A tryptophan on a β-strand is the most distinctive residue at this site on the target, an ABM domain-containing protein. Nearby lie an alanine-rich helical surface, two histidines and several charged side chains. The binder is a 74-residue minibinder that presents two helices to the site. Every structure and binding outcome here comes from computation, and none from measurement.

Target sequence: MAETLEITTLRPAAGRTAKDFVEANADINAYLQRQPGFLWRRIVGTNDGRIIDIVAYDSLPHARAGAAGITGEMADSPVHATIDHDSVDWQITTALQYRM

Starting binder sequence: NEEEEEQEEENLFYYMQITIVKMRRMLRKMIKSIEASGGGEGSEYVIELLEKILKILDTISKKLEREWLSEPEQ

Modelled complex:
């Protein structure tokens, strides 16, 4: 089964930085380690100041469950206050090519 | 098209859930503010109403999550 990638593109909230977002993710990192099918995560910054947060799962159902818990179990996470939510582009995707 | 419609539904789920997160945070701040001021006449009633609203929001959030995960309700 192809990896399922949750890809979130966002900007930090007004008055916040990409560093603030990364630091606020400590509890989210722990949450993700507990999720069935979690594989890896990469948080990267772009030249124009956006953040791209990529979370990989082994299946679509696991990806949907993991994403749902971000606003469920982790509803009180400090991460939410660091995000400009009007800037968020959120997608769950499937890999079309596998290369080793 | 189907792909665009699916993405719009995913965005709606995120928007509704994050709105609930923001509302719950605001309501908790209101409760703490009332408690910190020592309360006044009717403050216990107002706090109880705010807590009921928090429960309703939690119920809505859980129903949205179940629908998102496509689990049937029993």
């Amino acid at each position: 089964m192809a990896e399922t990638l949750e890809i979130t593109t966002l900007r930090p909230a007004a008055g916040r930085t990409a560093k603030d977002f990364v630091e606020a993710n400590a509890d989210i990192n722990a949450y993700l380690q507990r999720q069935p099918g979690f594989l890896w995560r990469r948080i990267v910054g772009t030249n124009d100041g956006r953040i791209i947060d990529i979370v990989a799962y082994d299946s679509l159902p696991h990806a949907r469950a993991g994403a749902a818990g971000i606003t469920g179990e982790m509803a009180d996470s400090p991460v939410h206050a660091t995000i400009d939510h009007d800037s968020v582009d959120w997608q769950i995707t499937t890999a079309l090519q596998y290369r080793m | 098209n189907e792909e665009e419609e699916e993405q719009e539904e995913e965005n709606l789920f995120y928007y509704m859930q994050i709105t609930i997160v923001k509302m719950r945070r605001m309501l908790r701040k209101m409760i703490k503010s009332i408690e910190a001021s020592g309360g006044g006449e009717g403050s216990e009633y107002v706090i109880e109403l705010l807590e009921k609203i928090l429960k309703i929001l939690d119920t809505i959030s859980k129903k949205l999550e179940r629908e998102w995960l496509s689990e049937p309700e029993q």

In the starting model, the binder's first helix runs from target W90, past T71 and H85, to D76. Its second helix meets target R64, A65 and A68, and also reaches W90 and I92. Each mutant is compared with the parent sequence, meaning the best design up to that point. All mutations are in the binder.

## Mutant 1

With E65I, this binder is predicted to grip the target better. Position 65, in the second helix, rests against target A68 both before and after, and binder Q17 gains a hydrogen bond to target T71. An alanine methyl group offers nothing to a carboxylate, so isoleucine is plausibly the better partner. E65I joins the parent sequence.

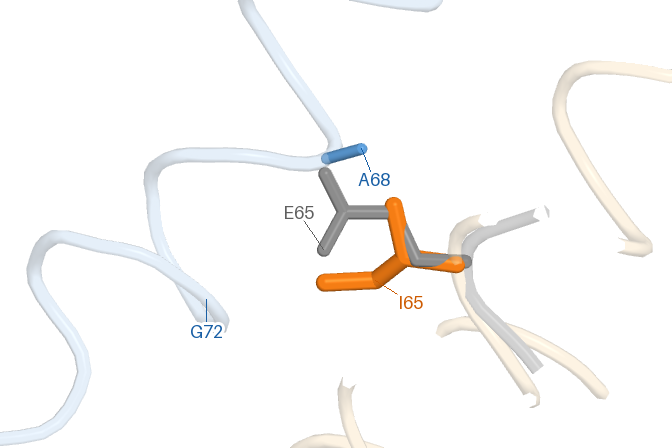
E65I near target A68 and G72, with the old side chain in gray, the new one in orange and target residues in blue. The close-ups each come from a single predicted structure, whose polar contacts are dashed; a bond that most other predictions lack is treated as absent in the text.

## Mutant 2

Introducing F13D, L69F and E71D is expected to lower binding sharply. No reliable pose emerges, and the parent stays. In the parent, binder F13 lies against target A68, binder L69 against target R64 and A65, and binder E71, in a loop, only grazes target R64. Charge at 13 or bulk at 69 could disturb this packing, but the effects cannot be separated.

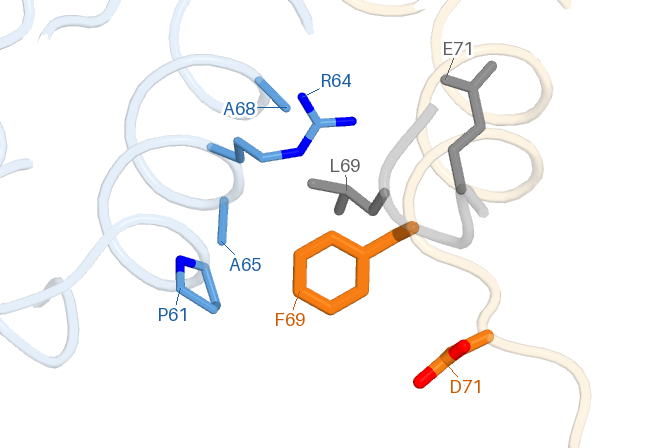
L69F and E71D, overlaid on the earlier pose, near target P61, R64, A65 and A68.

## Mutant 3

For R24Y with L69M, predicted binding falls far below that of the parent, which is kept. The complex cannot be modelled with confidence. Tyrosine cannot reproduce the salt bridge from binder R24 to target D76, and methionine is more flexible than the leucine beside target R64 and A65. Either change could be responsible.

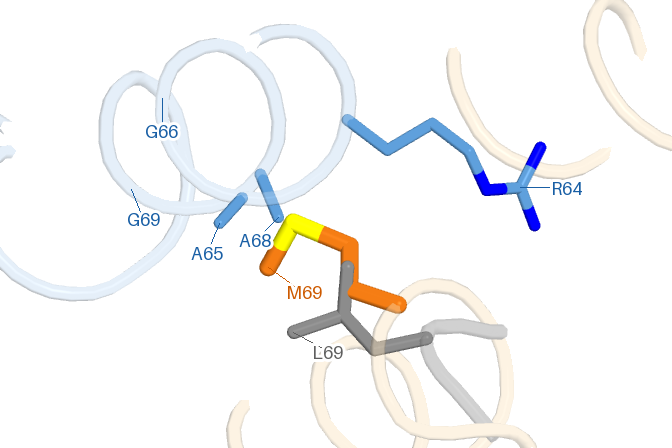
L69M, overlaid on the earlier pose, near target R64, A65 and A68.

## Mutant 4

With F13V and I65L, the modelled grip is much weaker, and the pair is discarded. Both parent residues contact target A68, whereas the mutant has no dependable pose. Since both replacements are hydrophobic, this patch may require a particular size and shape as well as nonpolar character.

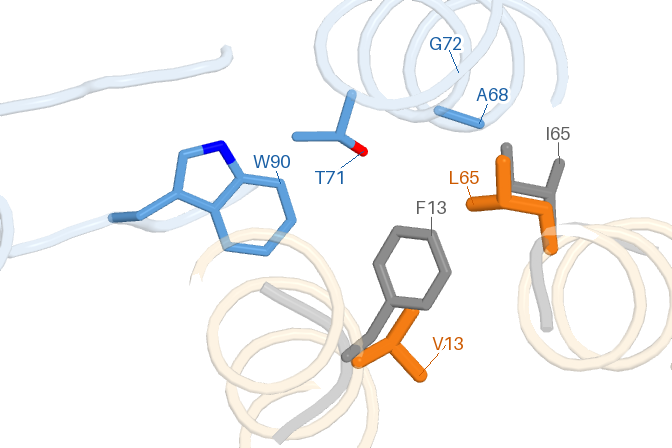
I65L and F13V near target A68, T71, G72 and W90.

## Mutant 5

Introducing Q7R, Q17M and E41D leaves predicted binding about the same, so the parent stands. Binder position 7 trades a hydrogen bond to the backbone of target W90 for a salt bridge with D89 and contacts with Q91, including a hydrogen bond. Binder M17 still touches target T71 but loses glutamine's hydrogen bond, and loop position 41 has no lasting contact in either form.

Elsewhere, binder E10 loses its salt bridge to target R64, while binder W68 gains a hydrogen bond to that residue's backbone and loses contact with target A68. The gains and losses may cancel.

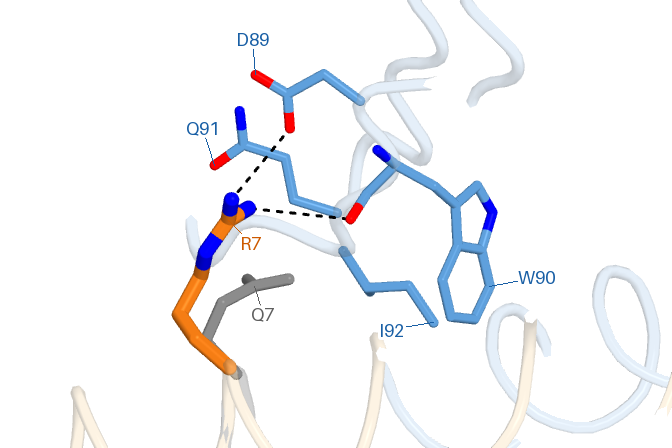
Q7R near target D89, W90, Q91 and I92.

## Mutant 6

For Y14E with I65S, computed binding deteriorates steeply, no pose is reliable, and neither mutation is kept. Binder Y14 had hydrogen-bonded to target H85 while lying against V88 and W90, and binder I65 had covered target A68. Both mutations remove nonpolar surface, a likely cost that cannot be assigned to just one.

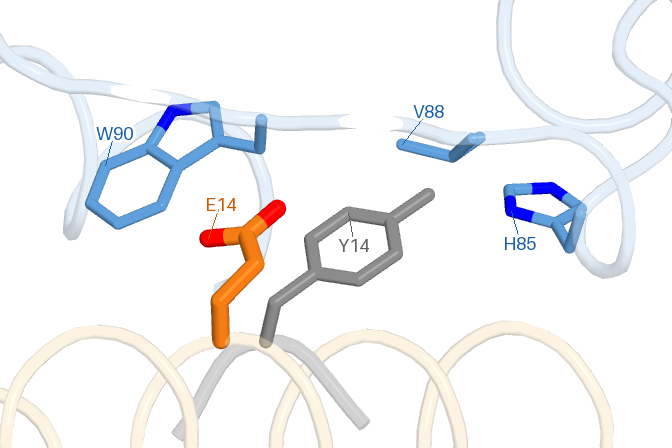
Y14E near target H85, V88 and W90.

## Mutant 7

With V21R alone, the binder is predicted to hold the target far less well. Binder V21 nestles among target T71, A75 and H80, and the arginine mutant finds no convincing placement. A long, charged side chain probably cannot fit the space that valine fills. The parent keeps V21.

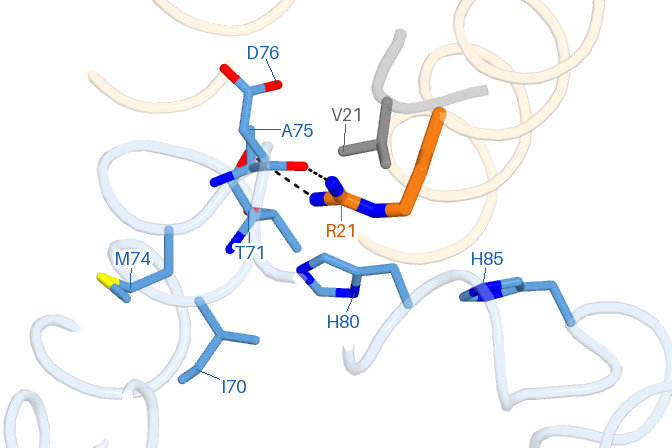
V21R near target T71, A75, D76, H80 and H85.

## Mutant 8

Introducing L69E is expected to weaken binding greatly, and it is not retained. Binder L69 leans on target R64 and A65, but glutamate yields no trustworthy pose, despite its potential to pair with arginine. The position appears to need nonpolar packing more than a complementary charge.

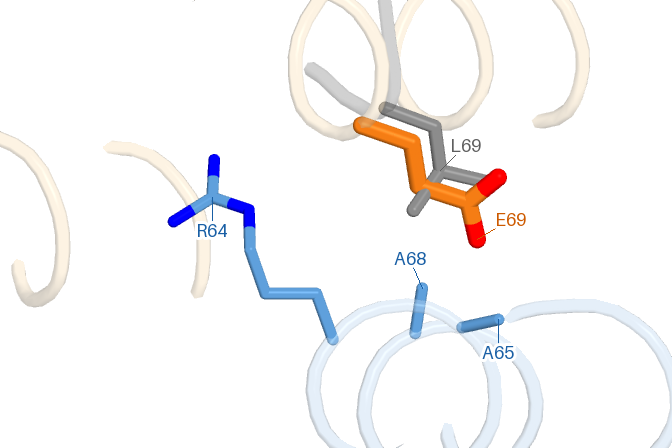
L69E near target R64, A65 and A68.

## Mutant 9

For F13W with E71Q, predicted binding drops far below the parent's, and the pair is set aside. The model no longer settles on a pose. Binder E71 has only a glancing contact with target R64, so suspicion falls on the larger ring at 13 crowding target A68, although that mutation is not tested alone.

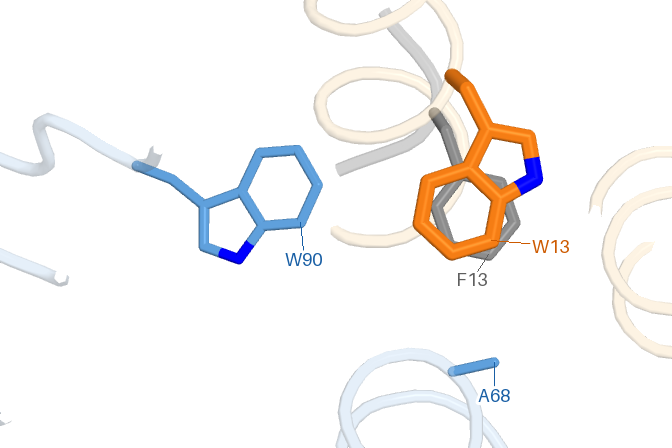
F13W near target A68 and W90.

## Mutant 10

With Q17D, the computed grip is much poorer, and the parent is unchanged. Binder Q17 both touches and hydrogen-bonds to target T71, while aspartate leaves the pose uncertain. Methionine is tolerated in mutant 5 without that hydrogen bond, so the likelier problem is aspartate's short reach or its charge.

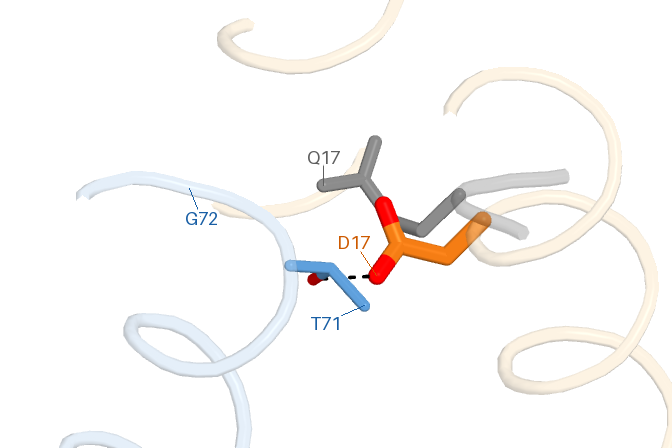
Q17D near target T71 and G72.

## Mutant 11

Introducing Q17M and R28H raises predicted binding. Binder M17 keeps the contact with target T71 without a hydrogen bond. Binder position 28 goes from a salt bridge with target D76 to a faint contact, and the bridge from binder E10 to target R64 disappears.

These losses do not explain the gain. Methionine may suit the threonine's methyl group, but Q17M also appears in the neutral mutant 5, and neither mutation is isolated. Both enter the parent sequence.

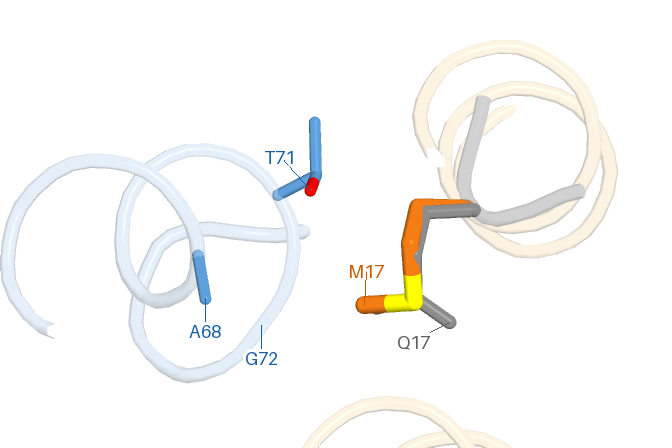
Q17M near target A68, T71 and G72.

## Mutant 12

For F13Y, M17H and R25F together, modelled binding declines severely, with no credible pose, and none is adopted. In the parent, binder F13 contacts target A68 and W90, binder M17 meets target T71, and binder R25 just brushes target A81. Added polarity at 13 or 17 may disrupt the packing, though the new ring at 25 could also contribute.

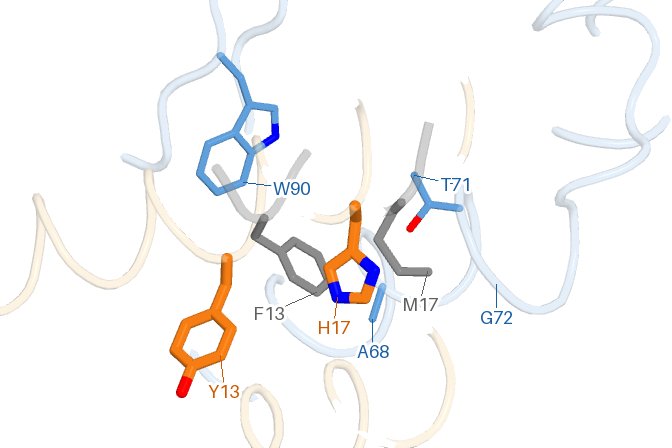
M17H and F13Y near target A68, T71, G72 and W90.

## Mutant 13

With N11D and F13L, the binder is expected to grip far more weakly, so the parent stays. The mutant cannot be placed reliably. Leucine may fill the space between target A68 and W90 less well than phenylalanine, but the new charge at binder position 11, which had only skimmed target W90, cannot be ruled out.

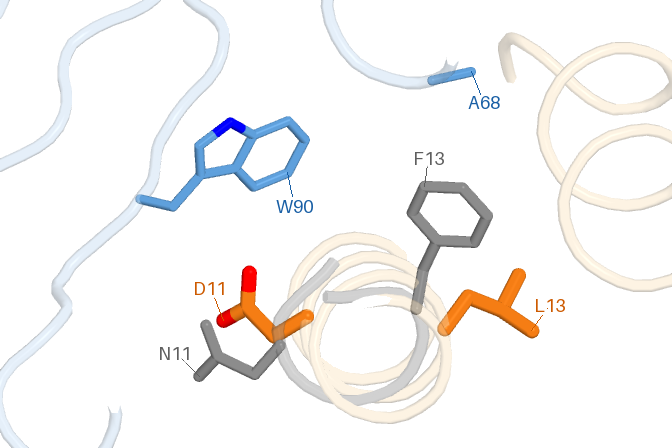
F13L and N11D near target A68 and W90.

## Mutant 14

Introducing R24N, R25F and I65Y is predicted to reduce binding drastically. No dependable pose remains, and all are dropped. The mutations remove the charge that pairs with target D76, alter a marginal contact with target A81 and put a large ring where isoleucine meets target A68. Their individual costs are unresolved.

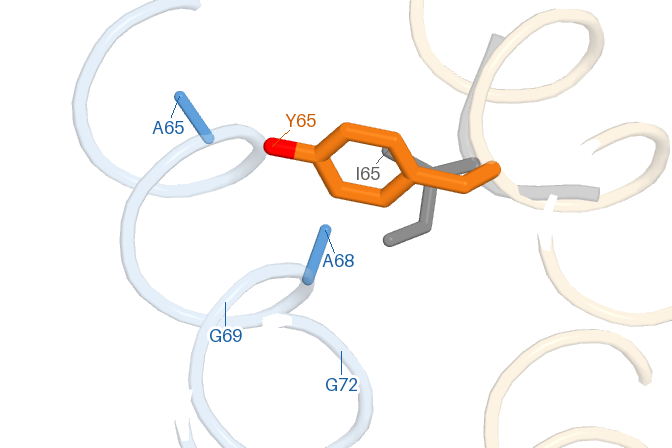
I65Y near target A65, A68, G69 and G72.

## Mutant 15

For Q7R, E10D and L64I together, predicted binding improves over the parent. Binder R7 exchanges the hydrogen bond to the backbone of target W90 for a salt bridge with D89 and a contact with Q91. Binder D10 stays against target W90 and adds a salt bridge to R64. Binder position 64 makes no sustained contact before or after, while binder R25 now settles against target A81.

The charge pairs on either side of target W90 are a plausible source of the gain, though no mutation can be credited individually. All are carried forward.

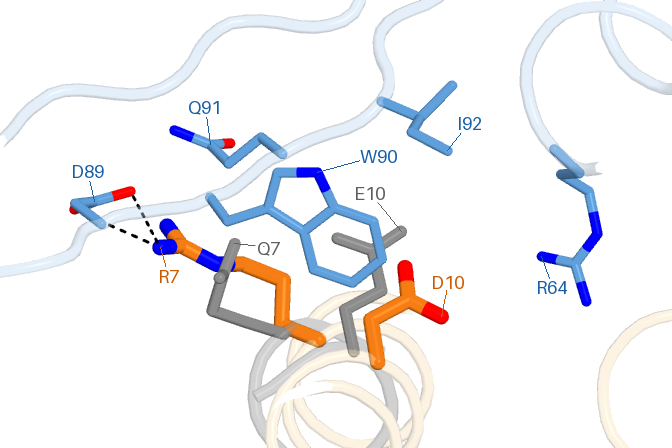
E10D and Q7R near target R64, D89, W90, Q91 and I92.

## Mutant 16

With E6R, the predicted grip is essentially unchanged, and the parent is retained. Neither side chain at this position in the first helix makes a lasting target contact, which probably explains why reversing the charge matters so little.

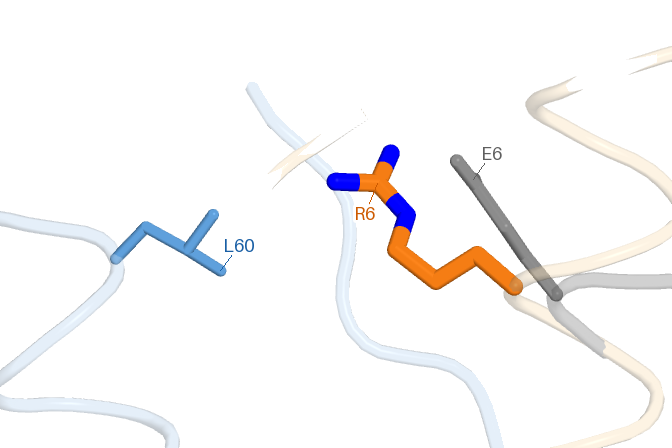
E6R near target L60.

## Mutant 17

Introducing V21A and R25N is expected to lower binding greatly, and the pair is not kept. Binder A21 still reaches target A75 but loses valine's contacts with T71 and H80. Binder N25 loses contact with target A81, and the salt bridge from binder D10 to target R64 also disappears. The smaller side chains probably leave this end of the interface underfilled, though their shares are unknown.

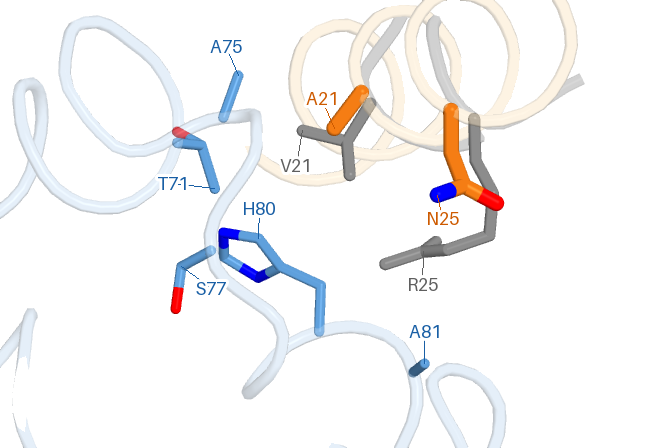
V21A and R25N near target T71, A75, H80 and A81.

## The resulting design

The best design is mutant 15, which carries Q7R, E10D, Q17M, R28H, L64I and E65I. It is predicted to bind far better than the starting design, and its interface is modelled with confidence.

Final binder sequence: NEEEEEREEDNLFYYMMITIVKMRRMLHKMIKSIEASGGGEGSEYVIELLEKILKILDTISKKIIREWLSEPEQ

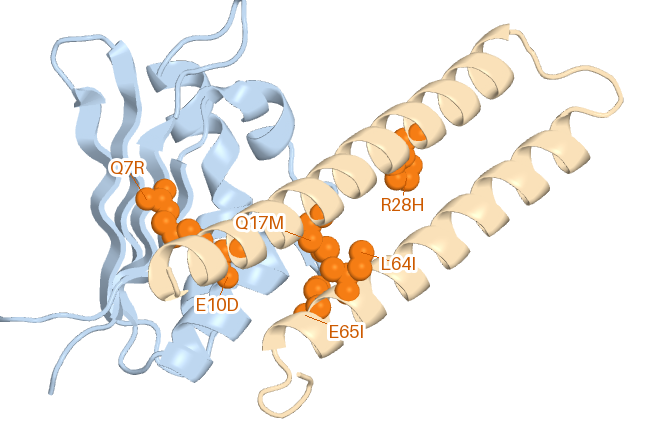
The final complex, with the target in pale blue, the binder in pale orange and the side chains that differ from the start as orange spheres.

## What the predictions favor

The predictions favor a closely fitted, largely nonpolar center. Binder F13 and I65 cover target A68, while binder F13, Y14 and W68 surround target W90, with Y14 also hydrogen-bonding to target H85. Binder W68 is never varied, so its role rests on contacts alone. Methionine or glutamine at binder position 17 suits target T71, valine at 21 fits among target T71, A75 and H80, and leucine at 69 suits target R64 and A65.

Around this center, the best model has complementary polar groups: binder R7 with target D89, binder D10 with target R64, and binder R24 and H28 with target D76. Binder I18 and K22 rest against target H85, and binder R25 against target A81.

The clearest things to avoid are arginine at binder position 21, aspartate at 17 and glutamate at 69, each of which alone sharply lowers predicted binding. Replacing binder F13, Y14, R24 or I65 also accompanies large predicted losses, though always alongside other mutations, so keeping them is the cautious choice.